# Fitting a minibinder to an AHH domain-containing protein

Target, an AHH domain-containing protein from Pseudomonadales: MIDPLGLCSSKLNNALGGTTGDHLQAHHVIPEQIWKNHTSFFSAIGLGGDMDKKENGVLMPESEAKAKQMGRMFYHCGSHTKYSEGVDFEVSRISTAYSAGTITDSVARDKIAALQNRNRVLLQAPGVPGITPKRLG

Starting binder, 69 residues: RISFSQLLFQFGLVLPGVSYRAFFEEFLPPDVDFDSDEDADAIIEEIEKKLSPSDREIFRKFVENYKKQ

Modelled complex:
Amino acid sequence: MIDPLGLCSSKLNNALGGTTGDHLQAHHVIPEQIWKNHTSFFSAIGLGGDMDKKENGVLMPESEAKAKQMGRMFYHCGSHTKYSEGVDFEVSRISTAYSAGTITDSVARDKIAALQNRNRVLLQAPGVPGITPKRLG
Amino acid sequence: RISFSQLLFQFGLVLPGVSYRAFFEEFLPPDVDFDSDEDADAIIEEIEKKLSPSDREIFRKFVENYKKQ
């Protein structure tokens, strides 16, 4: 399968200020597949157009070598099913609380922003002595 | 400058053979405050009990790095 994300990554990459050839890849903090699986929820809470905004992005090293150079724990190369399943779990918990009426759209937006901020910090985490950088899996 | 919960998320992503969801559900309650480190030592102890010897060694490197920041 050819990677169909080139155009979507370009929008996010521009929002993040990335440049071609910098060996960094724009990465959706809430992955595109997860955002699209929850389209109705994001629209209902007022985030329907926000998938490619900088709040949902991070520039990641594209290789182990670049991650080492940058002192980073993670690099993005290929699929990241484990990460995506974790994000889906967290978004689903928020979506369920909103649909049940337990939280307002304002609280749901705050929880999504907190998730995005926490995961952006996670994805930019510094390397750990004695541990080689890991591909985001 | 990483919070304790962010350390746990880092380790959970590194840990082979355990899905991120299973790690999340097994070690953390659904409504845990990820911005708090109030119970860090207790949670570290619980995690170590459940890890294989080789994974425990890796986890201790993460914990050492977290504590000296």

The site spans the target's helical residues K82, Y83, G86, F89, E90, R118, V121 and L122, and loop residues including M73, F74, V128 and I131. All structures and binding outcomes here are computed, not measured. Each variant makes one replacement in the template, the best binder so far.

## Around the site

How does F62->R affect the binder? F62, in helix 4, rests on the target's M73, V128 and I131.

Result: It probably underperforms the template by far. The variant has no reliable pose, plausibly because this greasy patch offers a charge no partner.

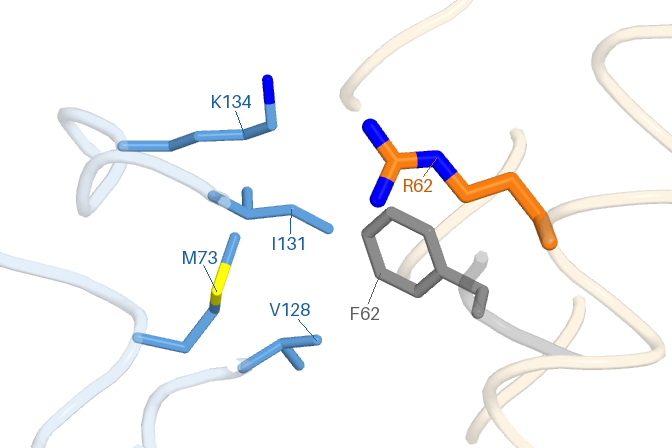
F62->R near target M73, V128 and I131, with the old side chain gray, the new one orange and target residues blue. Only one of the repeated predictions is pictured each time, with dashes for its possible hydrogen bonds; only those that persist from model to model count as bonds in the text.

Suppose Q6->K is present, where helix 1 touches the target's V121. Does the binder become poorer?

Result: Yes, a poorer one is predicted, with no trustworthy pose. Lysine may sit badly near the target's positive R118.

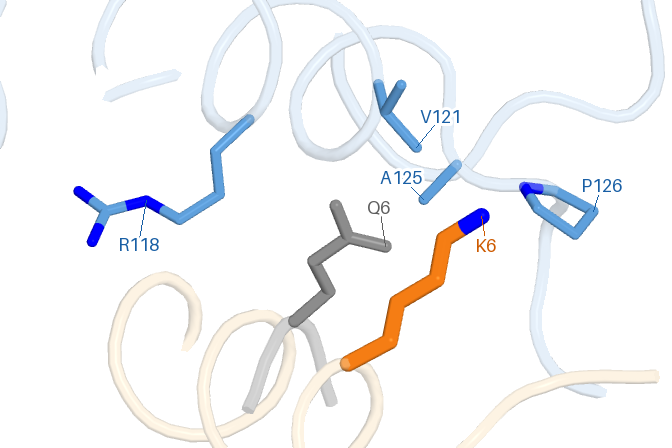
Q6->K near target R118, V121, A125 and P126.

What is the binding outcome of F24->H, at a helix 2 position with no lasting target contact?

Result: Essentially unchanged binding is predicted, and the template stays. Histidine reaches the target's F89, but losses elsewhere, including binder L13's backbone hydrogen bond to target K82, may offset that.

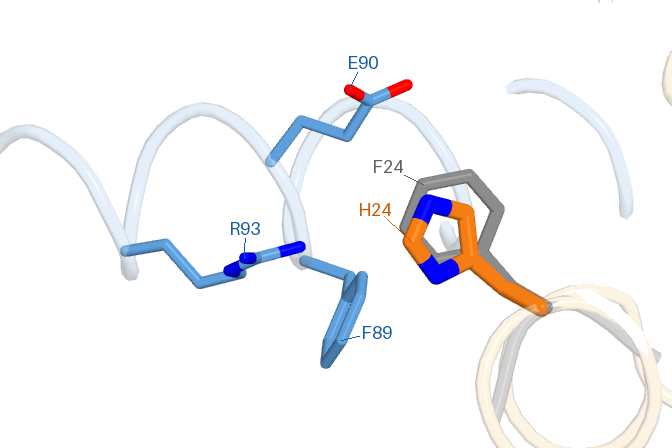
F24->H near target F89, E90 and R93.

## Helix 1

Is the G12->A variant worse at binding than the template? G12 hydrogen-bonds through its backbone to the target's K82.

Result: No, it is predicted to be better, and becomes the template. The bond persists and no contact is added, so alanine may simply steady the helix better than flexible glycine.

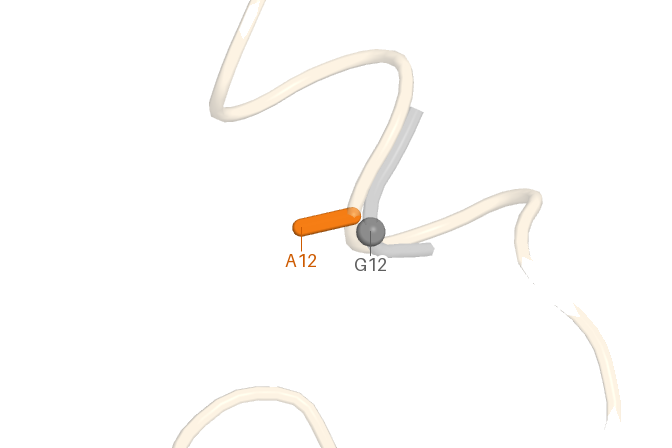
G12->A, with no target residue close enough to draw.

Would swapping the template for the A12->F variant improve our hit? A12 offers only that backbone bond.

Result: Yes, an improvement is predicted, and F12 is carried forward. It keeps the bond and lies against target K82, while binder F9 shifts toward target Y83 and G86. Covering the lysine's hydrocarbon stem probably helps.

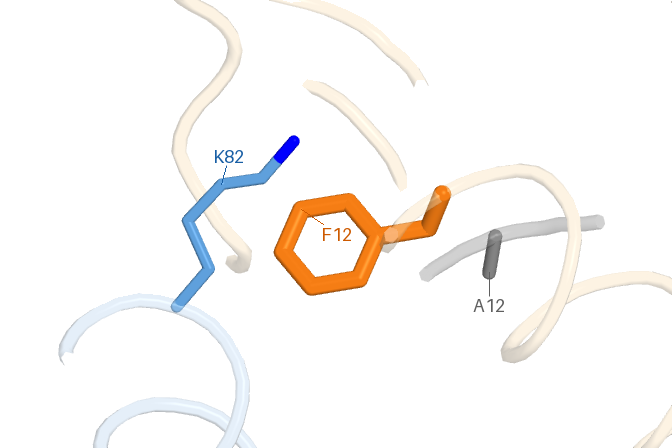
A12->F beside target K82.

Does F9->R improve complementarity? F9 now touches the target's Y83, G86 and L122.

Result: Yes, predicted binding improves greatly, and R9 joins the template. It forms a salt bridge with target E90 and lies against R118 and L122. The charge pair apparently outweighs the nearness of positive R118.

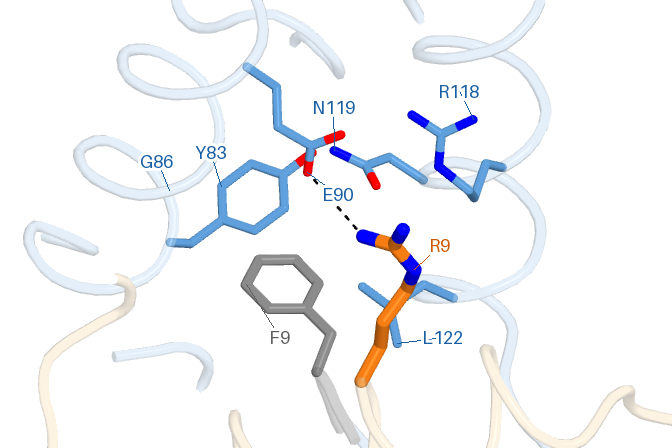
F9->R among target Y83, G86, E90, R118 and L122.

## Facing the target's K82 helix

How does Y20->V compare with the template? Y20, in helix 2, covers the target's G86, F89 and E90 and hydrogen-bonds to E90.

Result: It probably falls far short. Valine touches target K82, E85 and G86 but loses F89 and E90, seemingly lacking both the ring's reach and its hydroxyl.

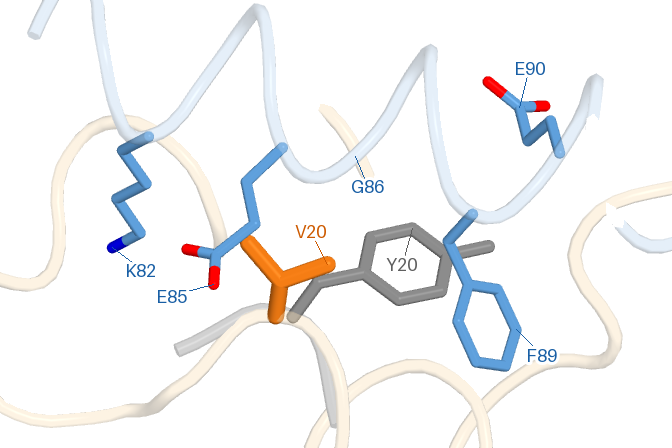
Y20->V near target K82, E85, G86, F89 and E90.

Suppose L13->F is present, where helix 1 nestles among the target's F74, Y83, L122 and L136. Is the binder poorer?

Result: Yes, much poorer in the prediction. The ring keeps three partners but trades L136 for K82, suggesting that this pocket selects for shape as well as greasiness.

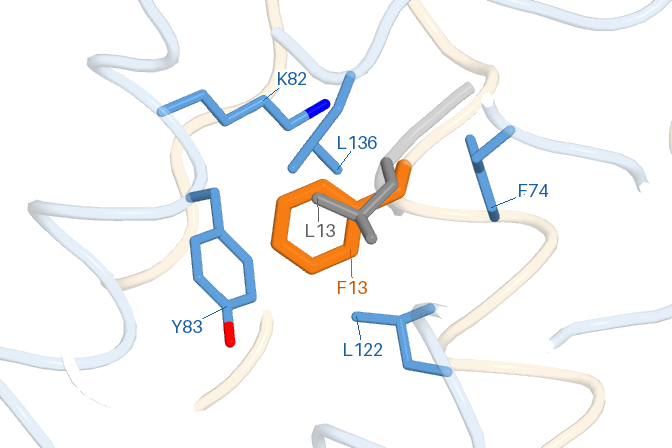
L13->F among target F74, K82, Y83, L122 and L136.

What outcome follows from V18->I? This loop residue's backbone hydrogen-bonds to the target's K82.

Result: Severely impaired binding is predicted. Isoleucine only grazes K82 and the bond is gone, perhaps because the extra carbon displaces the loop.

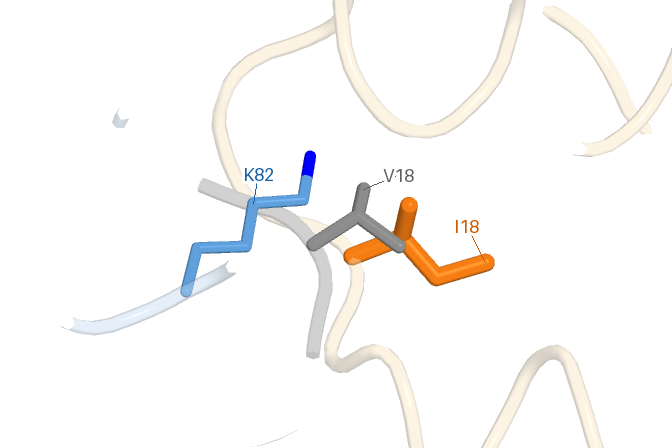
V18->I beside target K82.

## Loops and outlying positions

Is the N65->Q variant worse than the template? N65, in helix 4, touches the target's V128.

Result: Yes, far worse by prediction. Glutamine keeps V128, adds target P129 and hydrogen-bonds to the backbone of G127. These gains leave the decline unexplained.

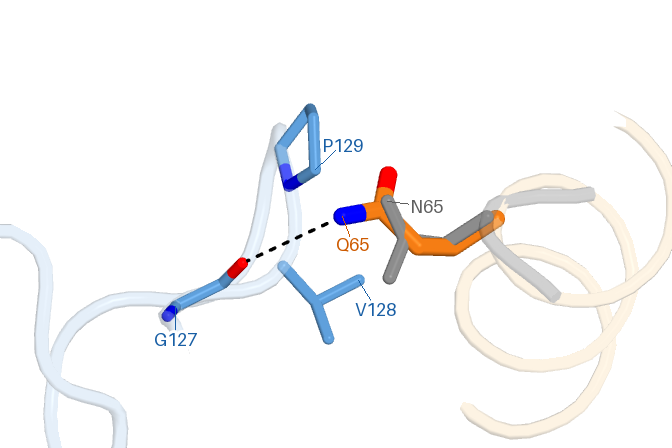
N65->Q near target G127, V128 and P129.

Would adopting D35->F improve our hit? This loop aspartate pairs with target R118 in the starting design but has no stable target contact in the template.

Result: No, a setback is predicted. Phenylalanine finds no steady partner either, so it may merely leave a hydrophobic ring exposed.

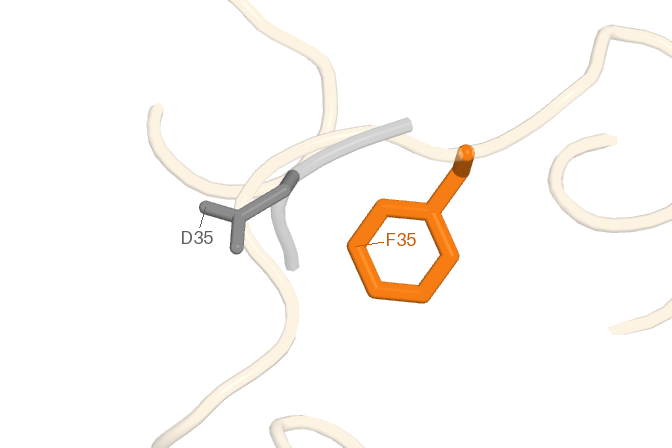
D35->F, with the old binder laid onto the new pose and no target residue near enough to draw.

Does F24->E improve complementarity? F24 still makes no consistent contact with the target.

Result: No, predicted binding worsens sharply. Glutamate touches target F89 but approaches negative E90, and binder R9 loses its salt bridge. Since histidine is tolerated here in the starting design, negative charge is the likely trouble.

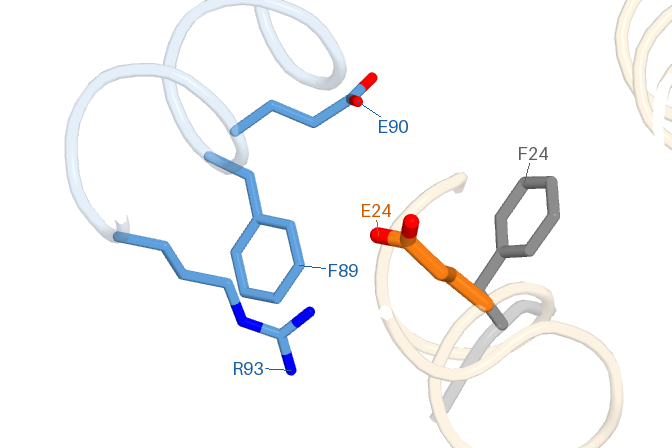
F24->E near target F89, E90 and R93.

How does I2->L affect the binder? I2, in the opening loop, has no steady hold on the target in this template.

Result: It probably underperforms the template by a wide margin. Leucine reaches target V121 while binder Q6 leaves target L122, an exchange that hardly explains so large a drop.

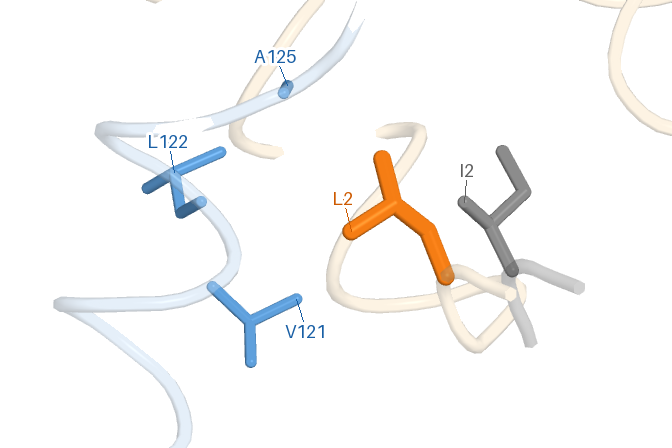
I2->L near target V121, L122 and A125.

## Across the helical faces

Suppose Y20->Q replaces the tyrosine that spans the target's G86, F89 and E90. Is the binder poorer?

Result: Yes, it is expected to be far poorer. Glutamine touches target K82 and G86 and, like valine, misses F89 and E90. Polarity alone appears to be no substitute for the hydroxyl-bearing ring.

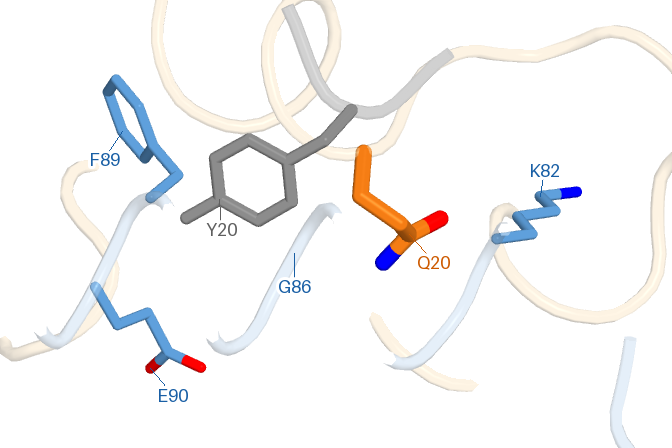
Y20->Q near target K82, G86, F89 and E90.

What is the outcome of L13->D, in the pocket lined by the target's F74, Y83, L122 and L136?

Result: Greatly impaired binding is predicted, and no dependable pose emerges. Burying a carboxylate among these side chains would probably be costly.

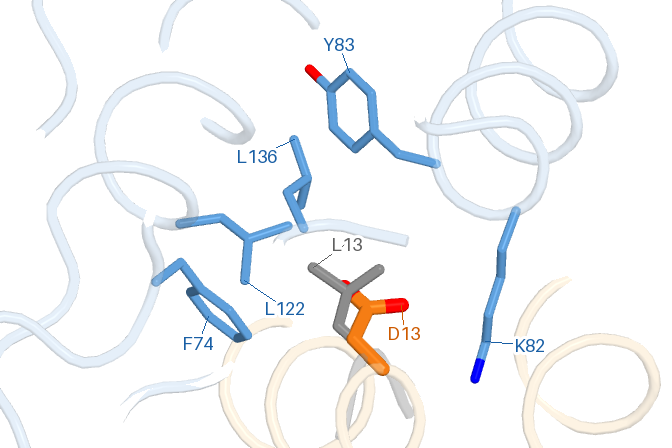
L13->D, laid onto the earlier design's pose, among target F74, K82, Y83, L122 and L136.

Is the R21->M variant worse than the template? R21, in helix 2, only brushes the target's F89.

Result: Yes, it is modelled as much worse, although methionine settles against F89. The contacts give no clear cause; arginine's charge or solubility may matter at this edge.

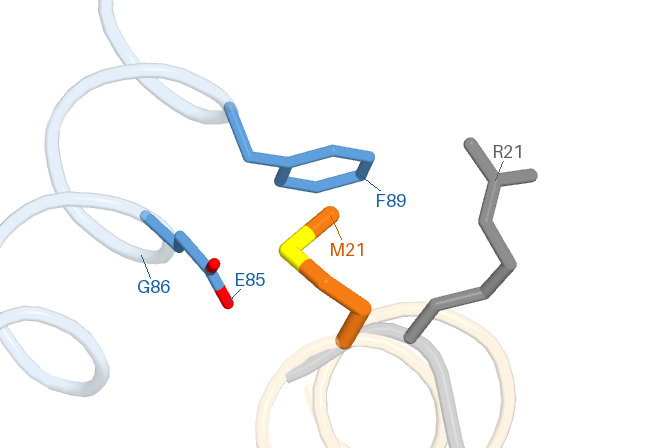
R21->M near target E85, G86 and F89.

Would switching to Q10->M improve our hit? Q10, in helix 1, lies against the target's L122 and A125.

Result: No, the prediction is a large setback. Methionine keeps both partners and adds target M73, while binder K61 stops resting on target G130. The contacts do not settle why it fares so poorly.

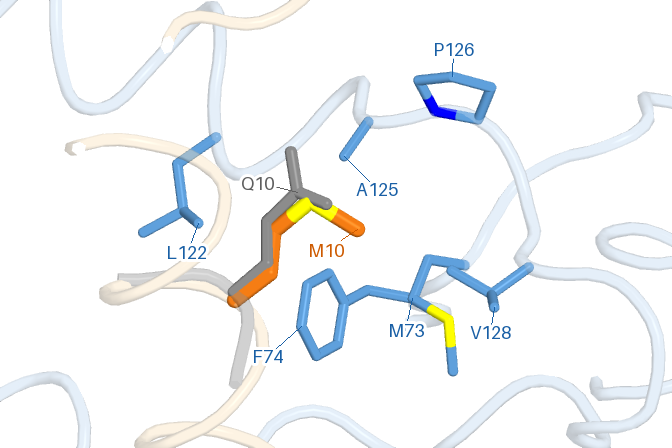
Q10->M near target M73, F74, L122, A125 and V128.

Does Q6->M improve complementarity? Q6 now touches the target's L122 and hydrogen-bonds to the backbone of R118.

Result: No, computed binding worsens. Methionine touches target R118, V121 and L122 but cannot make that bond. With lysine also unfavorable in the starting design, a neutral amide seems to suit this spot.

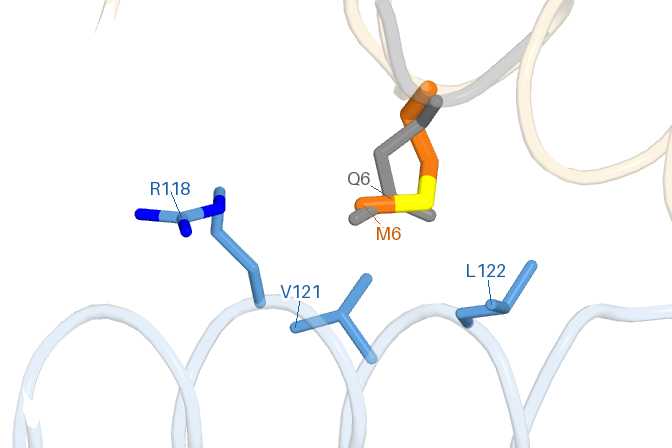
Q6->M near target R118, V121 and L122.

How does F62->I compare with the template? F62 still bridges the target's M73, V128 and I131.

Result: It probably does far worse. Isoleucine keeps V128 and I131 but loses M73, and binder Q6 and Q10 slip off target L122. Together with the arginine variant, this suggests a need for a broad hydrophobic ring.

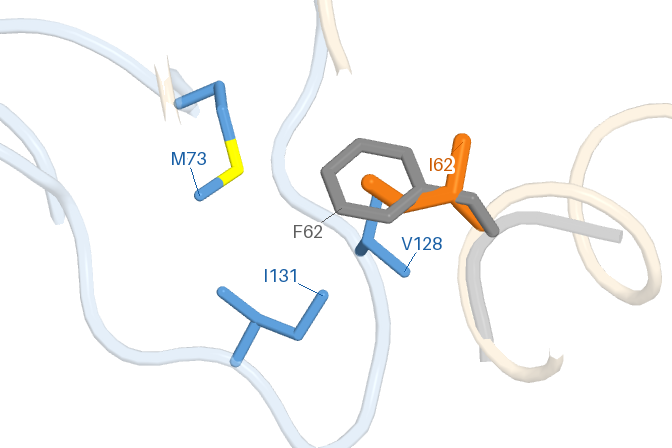
F62->I near target M73, V128 and I131.

## What the target wants

The best design carries F9->R/G12->F, the latter reached by way of alanine. It is predicted to bind far better than the start, with a confidently modelled interface.

Final binder: RISFSQLLRQFFLVLPGVSYRAFFEEFLPPDVDFDSDEDADAIIEEIEKKLSPSDREIFRKFVENYKKQ

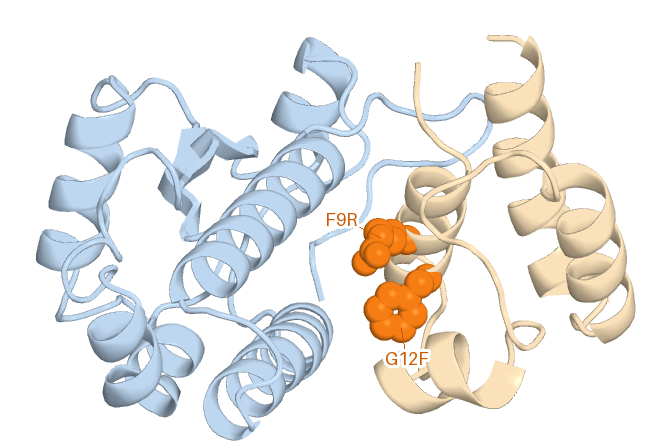
The final complex, target pale blue and binder pale orange, with side chains that differ from the start as orange spheres.

The predictions favor a hydrophobic center of the right shape: binder L13 in the target's F74, Y83, L122 and L136 pocket, and binder F62 across target M73, V128 and I131. Target K82 is best served by a ring at binder position 12 and backbone hydrogen bonds from F12, L15 and V18. Target E90 favors a salt bridge from binder R9 and a hydrogen bond from Y20, whose ring also covers target G86 and F89. Glutamines at binder positions 6 and 10 suit the surface around target L122.

The predictions disfavor charge at binder positions 13 and 62, an acid near target E90, and loss of the ring at 20 or 62. They also favor leaving binder I2, V18, R21, D35 and N65 as they are over the replacements tried. Extra contact alone is a poor guide, since several variants touch more of the target yet are predicted to bind less well.